# Designing a nanobody against a ribonuclease P protein

The chemical problem at this site is that charged, polar and greasy groups lie close together. Lysines and an arginine share the surface with a histidine, aromatic rings and aliphatic side chains, spread over helices, strands and loops. A binder has to cover the nonpolar parts without leaving the polar ones stranded, away from water and without a partner.

The target is the ribonuclease P protein component from Dehalococcoidia, possibly just one domain of it. Every structure and outcome here is a computed prediction, and none comes from an experiment.

Target sequence: MQEGKTRYLTKTSQYVMVHKSGSLWSGNLLVIKALPNGFSYNRFGFIVGKKVGKAVARNRVKRLLREIMRQTKAKPGWDIVFIARPDAEKAGFTELKSQTCKLLFKAGLIVENYEKTRLSPD

Starting nanobody (VHH): EVQLVESGGGLVQPGGSLRLSCTTSTSLSNLATLGWYRQAPGKQRELVASILGGDYTLYADSMKGRFTISRDNARNTVFLEMNNLTTEDTAVYYCNAELETGSSLGKAYWGQGTQVTVSS

Residues are numbered sequentially along each chain, not by an antibody scheme. Each mutant is made from the template, meaning the best design so far, and is compared with it.

## G to V at position 53

The binder's G53, in CDR2, only grazes the target's I83. With V in its place, the binder is predicted to outperform the template, here the starting design.

V53 rests against the target's V31, I83 and R85. The binder's neighbouring G54 gains backbone hydrogen bonds with the target's K50 and K51, and the binder's D61 reaches the target's T12. The binder's A32, L52 and D55 lose touch with the target's V31, H19 and G49, respectively. The branched side chain probably fills a nonpolar space that glycine leaves empty, and it may help settle the loop. This mutant becomes the template.

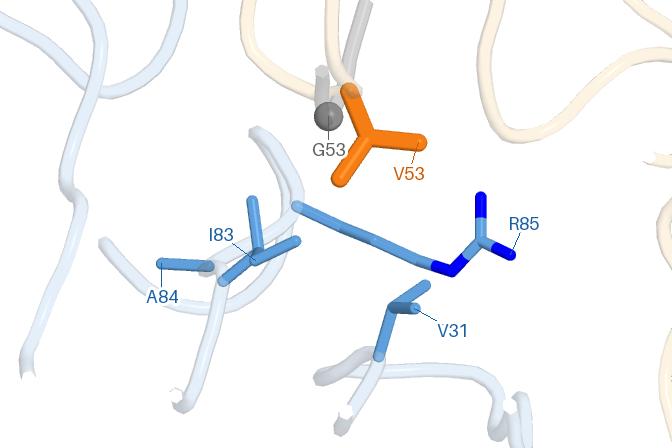
G to V at position 53 near the target's V31, I83, A84 and R85, with the old side chain gray, the new one orange and target residues blue. In every panel, a dashed line is a polar contact in that particular model; the description keeps to bonds found in a majority of the models.

## E to I at position 98

The binder's E98, in CDR3, lies against the target's L24 and forms a salt bridge with the target's K33. Upon the edit to I, the modelled complex forms less readily.

I98 still touches L24 but has no charge to offer K33. Nonpolar contact alone apparently does not make up for the ion pair, and the template keeps E98.

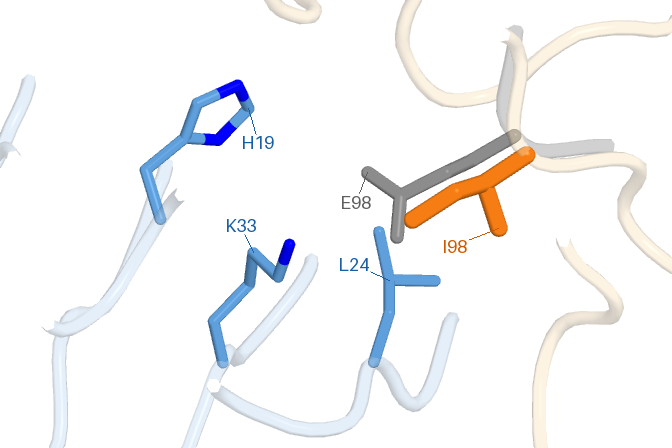
E to I at position 98, with the target's H19, L24 and K33.

## E to S at position 98

This edit replaces the same glutamate, the partner of the target's L24 and K33, with a short polar residue. It would seem to leave predicted affinity much lower.

S98 makes no lasting contact with the target. Serine gives up the L24 contact as well as the salt bridge, which may be why it costs more than isoleucine. The edit is dropped.

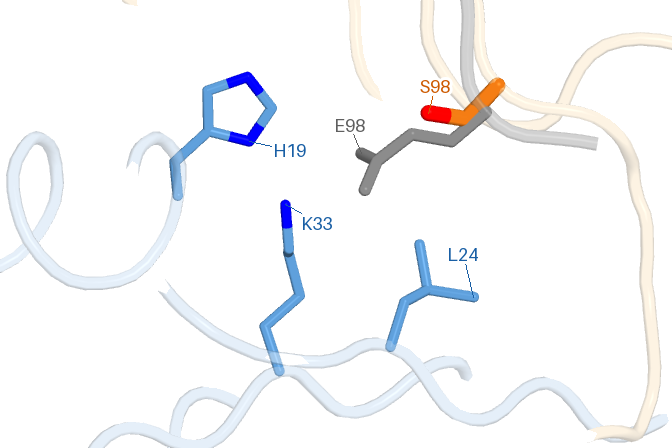
E to S at position 98, with the target's H19, L24 and K33.

## S to G at position 104

The binder's S104, in CDR3, has no steady partner on the target. After the edit to G, the binder is predicted to hold on more tightly than the template does.

G104 just brushes the target's L24 and W25, while the binder's E100 loses a salt bridge with the target's R85. These contacts do little to explain the gain. Glycine allows backbone angles that other residues disfavor, so it may let the loop sit more comfortably along the target's strand. The template now carries V53 and G104.

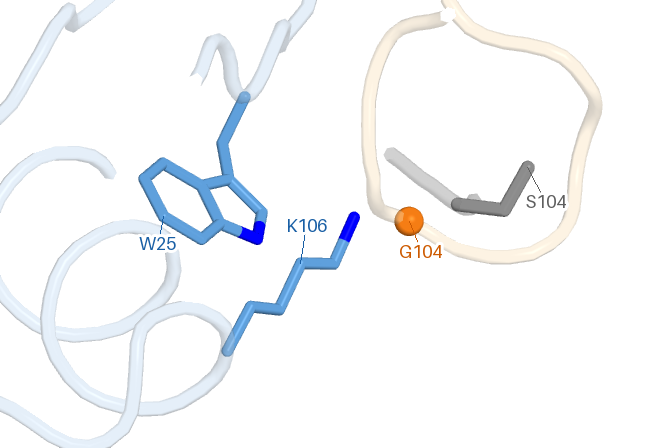
S to G at position 104, with the target's W25 and K106.

## D to G at position 55

The binder's D55, in CDR2, lies against the target's K50 and K51 and forms a salt bridge with K50. The edit to G is predicted to be affinity-neutral.

G55 only skims the target's G49, K50 and K51. The salt bridge evidently adds little, perhaps because water competes well for this lysine, or because added loop freedom offsets the loss. The template keeps D55.

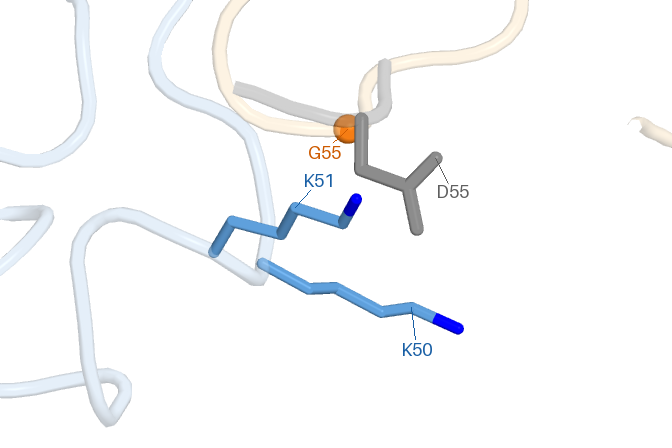
D to G at position 55, with the target's K50 and K51.

## L to W at position 58

The binder's L58, in CDR2, sits against Y15, V16 and H19 on a target helix. With W there, the binder is predicted to underperform the template by a wide margin.

W58 keeps those partners and adds the target's I47. The binder also gains a salt bridge from D55 to the target's K51 and a hydrogen bond from its G104 backbone to the target's W25. The added contacts do not account for the loss, though the large, rigid ring may fit only with strain. L58 stays.

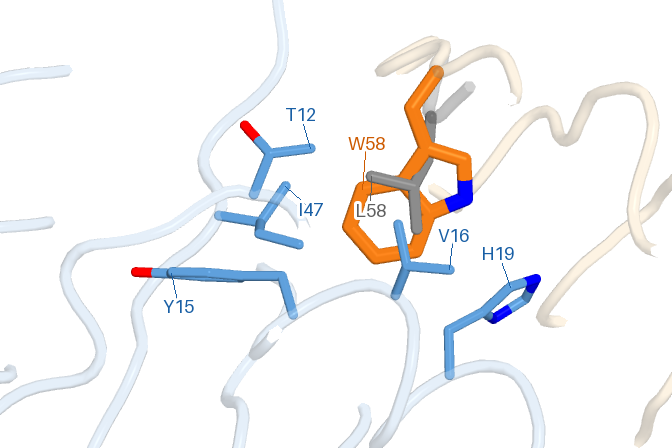
L to W at position 58, with the target's T12, Y15, V16, H19 and I47.

## G to L at position 106

The binder's G106, in CDR3, makes a backbone-to-backbone hydrogen bond with the target's L24. Upon the edit to L, the complex is computed to form far less readily.

The new side chain touches L24, but the hydrogen bond is gone, and the binder's A32 and E98 lose contact with L24. The binder's L52 trades the target's I83 for H19, and its E100 gains polar links to the target's S26 and R85. The leucine probably wedges the backbones apart and disturbs the surrounding fit. The template keeps G106.

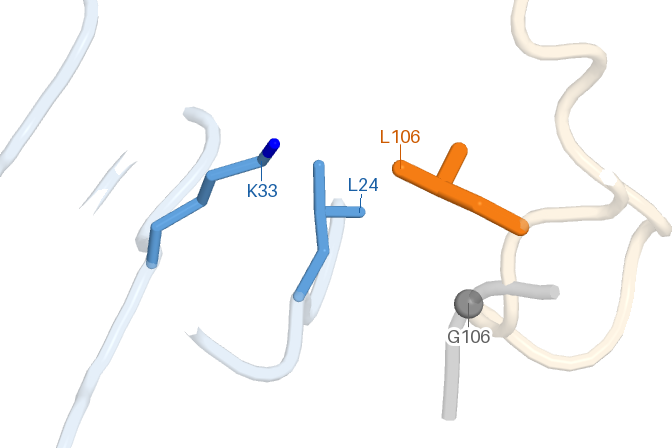
G to L at position 106, with the target's L24 and K33.

## E to A at position 98

Here the binder's E98, which meets the target's L24 and K33, is trimmed to alanine. The edit appears to leave computed affinity much lower.

A98 scarcely reaches L24 and cannot pair with K33. The binder's A32 also loses L24, and a salt bridge from its E100 to the target's R85 does not rescue the mutant. As with serine, the likely cause is losing charge and reach together. The edit is not kept.

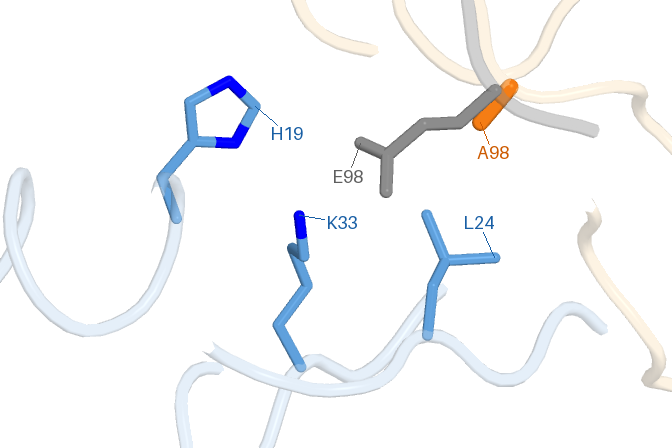
E to A at position 98, with the target's H19, L24 and K33.

## L to E at position 105

The binder's L105, in CDR3, leans on the target's W25. After the edit to E, the modelled binder holds on about as tightly as the template.

E105 still lies against W25, and it also touches and hydrogen-bonds to the target's S23. The glutamate's methylene groups can probably stand in for leucine while its charge stays near water. The template is unchanged.

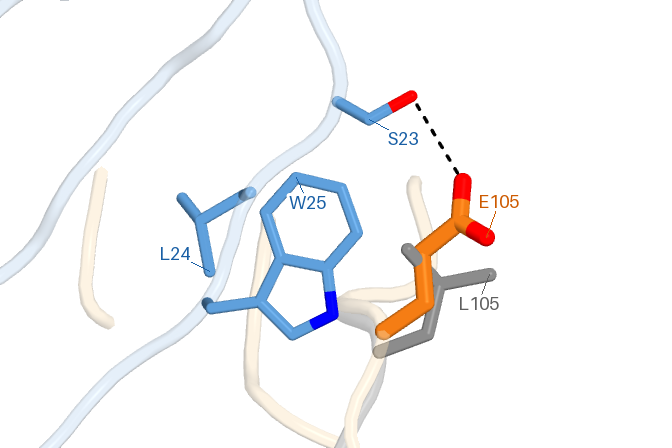
L to E at position 105, with the target's S23, L24 and W25.

## L to M at position 58

Methionine replaces the binder's L58 where it covers the target's Y15, V16 and H19. In the predictions, this edit is neutral for affinity.

M58 meets the same residues. It is nonpolar, flexible and close to leucine in volume, so it probably adapts to a space that tryptophan cannot. The template keeps L58.

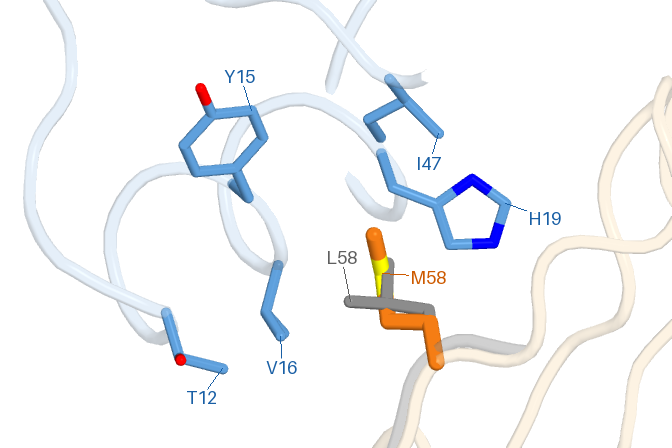
L to M at position 58, with the target's T12, Y15, V16, H19 and I47.

## E to I at position 98, with G104 present

This edit returns on the current template, where the binder's E98 still contacts the target's L24 and K33. With I in place, the binder is predicted to underperform the template.

I98 again keeps L24 and loses K33. The binder gains a salt bridge from E100 to the target's R85 and a backbone hydrogen bond from G104 to the target's S26, but these fail to compensate. The ion pair at position 98 seems to matter in both backgrounds, and E98 stays.

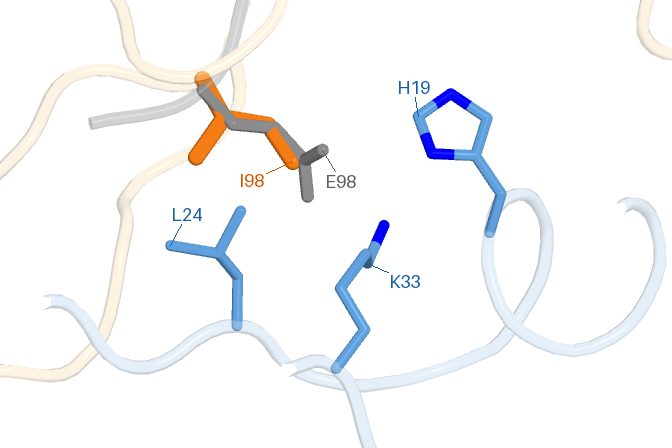
E to I at position 98 in the G104 template, with the target's H19, L24 and K33.

## G to L at position 54

The binder's G54, in CDR2, hydrogen-bonds through its backbone to the backbones of the target's K50 and K51. Upon the edit to L, the modelled complex forms as readily as before.

The L54 backbone bonds to K51 but not K50. The binder's D55 now hydrogen-bonds to the backbones of those lysines and touches the target's G49. The loop seems to swap one set of bonds for a comparable one. The template keeps G54.

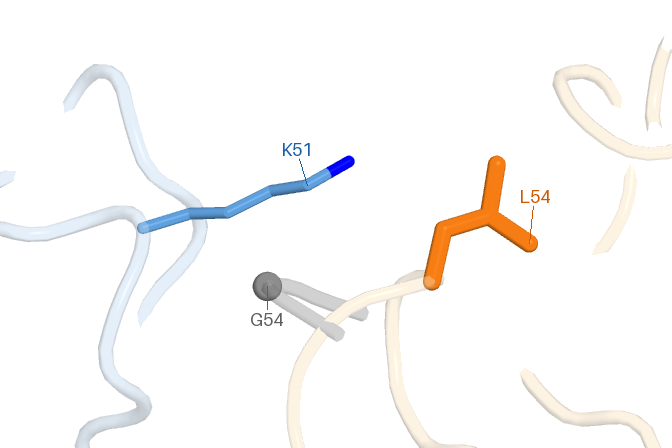
G to L at position 54 near the target's K51, with the old binder laid onto the new pose.

## T to N at position 33

The binder's T33, in CDR1, sits against the target's H19. The edit to N seems to leave predicted affinity where it was.

N33 touches H19 too. Both side chains are small and polar, which probably makes them interchangeable beside the histidine ring. The template keeps T33.

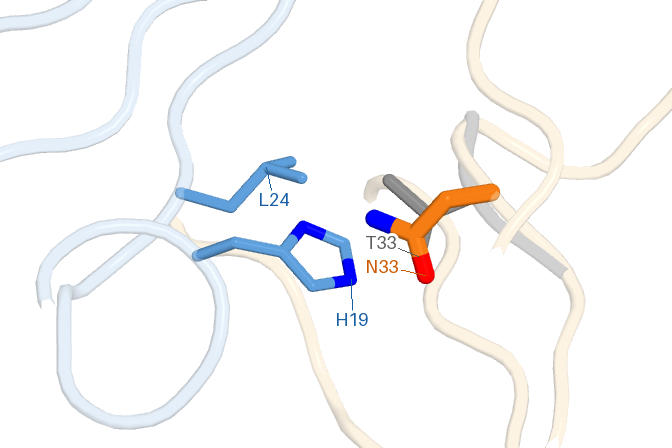
T to N at position 33, with the target's H19 and L24.

## G to S at position 106

Serine replaces the binder's G106, whose backbone bonds to that of the target's L24. After this edit, the binder is expected to hold on more loosely than the template.

S106 touches L24 but loses the hydrogen bond, and the binder's L105 comes away from the target's W25. Even a small side chain seems to obstruct the backbone pairing, although it costs less than leucine. G106 stays.

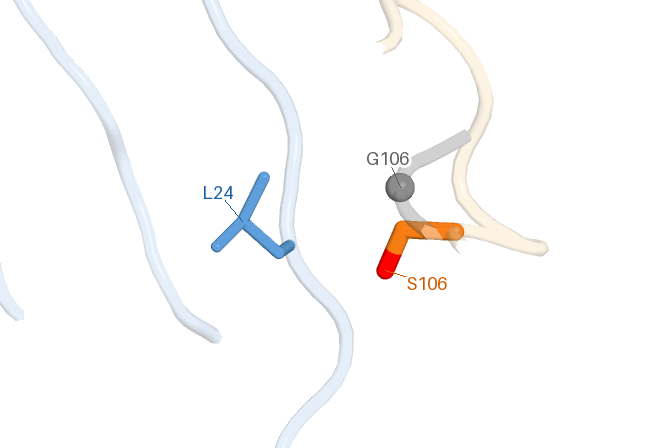
G to S at position 106, with the target's L24.

## T to Y at position 33

This edit puts an aromatic ring where the binder's T33 meets the target's H19. It is predicted to reduce affinity sharply.

The mutant cannot be placed on the target with confidence, so its contacts are unknown. Since asparagine is tolerated, size is a plausible cause: tyrosine may not fit beside H19. The edit is dropped.

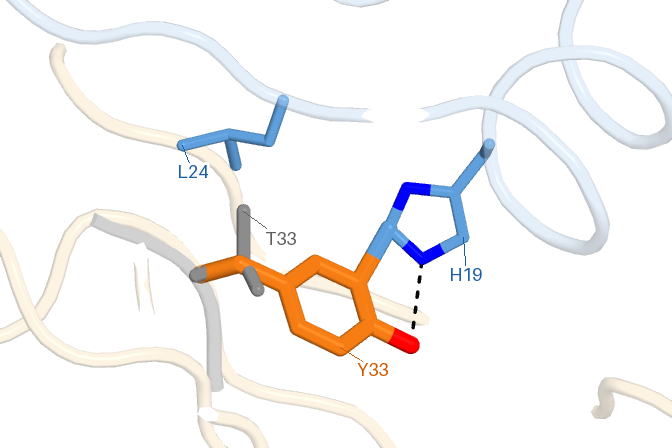
T to Y at position 33, with the target's H19 and L24.

## D to P at position 55

Proline replaces the binder's D55, which touches the target's K50 and K51 and pairs with the charge of K50. With P in place, the binder is predicted to fall far short of the template.

P55 keeps only the K51 contact. The binder's G54 loses its backbone bond to K50 and its Y56 leaves the target's G49, while its E100 gains a salt bridge with the target's R85. Glycine removes the same charge without penalty, so the likelier cause is proline's ring forcing the loop out of shape. D55 stays.

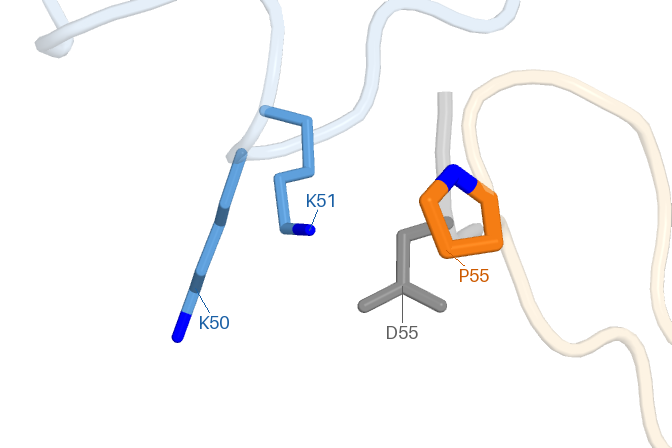
D to P at position 55, with the target's K50 and K51.

## G to E at position 104

The binder's G104 lightly touches the target's L24 and W25. Upon the edit to E, the complex is computed to form less readily.

E104 finds no steady partner, and the binder's G106 loses its backbone bond to the target's L24. The binder's E100 gains a backbone hydrogen bond to the target's S26 and a salt bridge with its R85, but the mutant still trails. Glycine beats both serine and glutamate here, which suggests that the position matters mainly for loop shape. The template keeps G104.

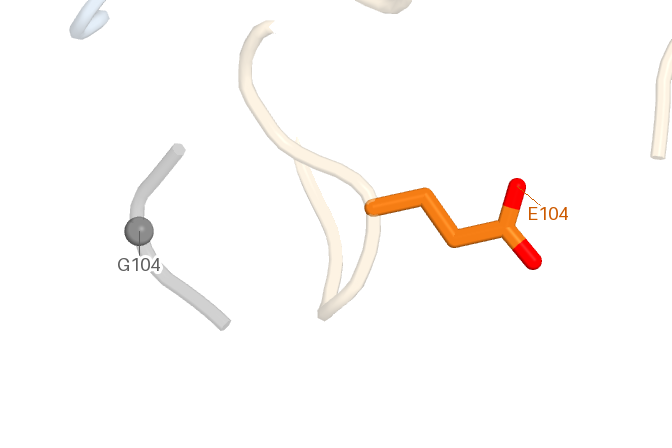
G to E at position 104, with the old binder laid onto the new pose and no target residue close enough to be drawn.

## L to V at position 105

This edit shortens the binder's L105, which rests on the target's W25. It would seem to leave modelled affinity unchanged.

V105 also rests on W25. Leucine, glutamate and valine all serve about equally, so this contact probably demands no particular shape. The template keeps L105.

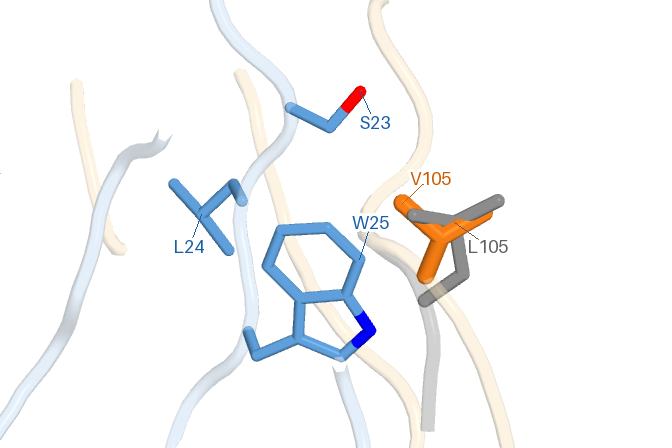
L to V at position 105, with the target's S23, L24 and W25.

## The resulting design

The best design carries G to V at position 53 and S to G at position 104. It is predicted to bind far better than the starting nanobody, and its interface is modelled with confidence.

Final sequence: EVQLVESGGGLVQPGGSLRLSCTTSTSLSNLATLGWYRQAPGKQRELVASILVGDYTLYADSMKGRFTISRDNARNTVFLEMNNLTTEDTAVYYCNAELETGSGLGKAYWGQGTQVTVSS

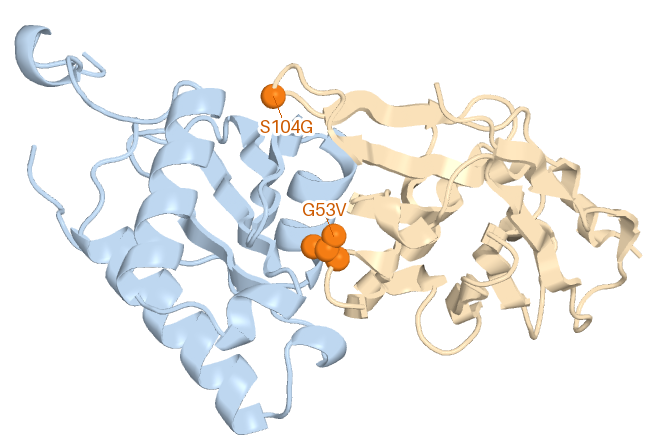
The whole final complex, with the target pale blue, the binder pale orange and the side chains that differ from the start as orange spheres.

## What this target wants from a binder

Along the target's strands, the predictions favor a branched nonpolar residue at binder position 53, where valine meets V31, I83 and R85. They favor glutamate at binder position 98, which both covers the target's L24 and pairs with its K33. Glycine is preferred at binder positions 104 and 106, probably so that CDR3 can bond backbone to backbone with the target's L24. Binder position 105 is permissive.

Against the target's helix at Y15, V16 and H19, the predictions favor a medium nonpolar side chain, L or M, at binder position 58 and a small polar one, T or N, at binder position 33. The binder's L47 and S50 also meet this helix but remain untested. Beside the target's K50 and K51, the shape of CDR2 seems to count for more than the charge at binder position 55.

The predictions argue against large aromatics at binder positions 33 and 58, proline at 55, side chains at 104 and 106, and uncharged residues at 98, especially short ones. Extra contacts alone are a poor guide, since several mutants gain salt bridges or hydrogen bonds and are still predicted to bind more weakly.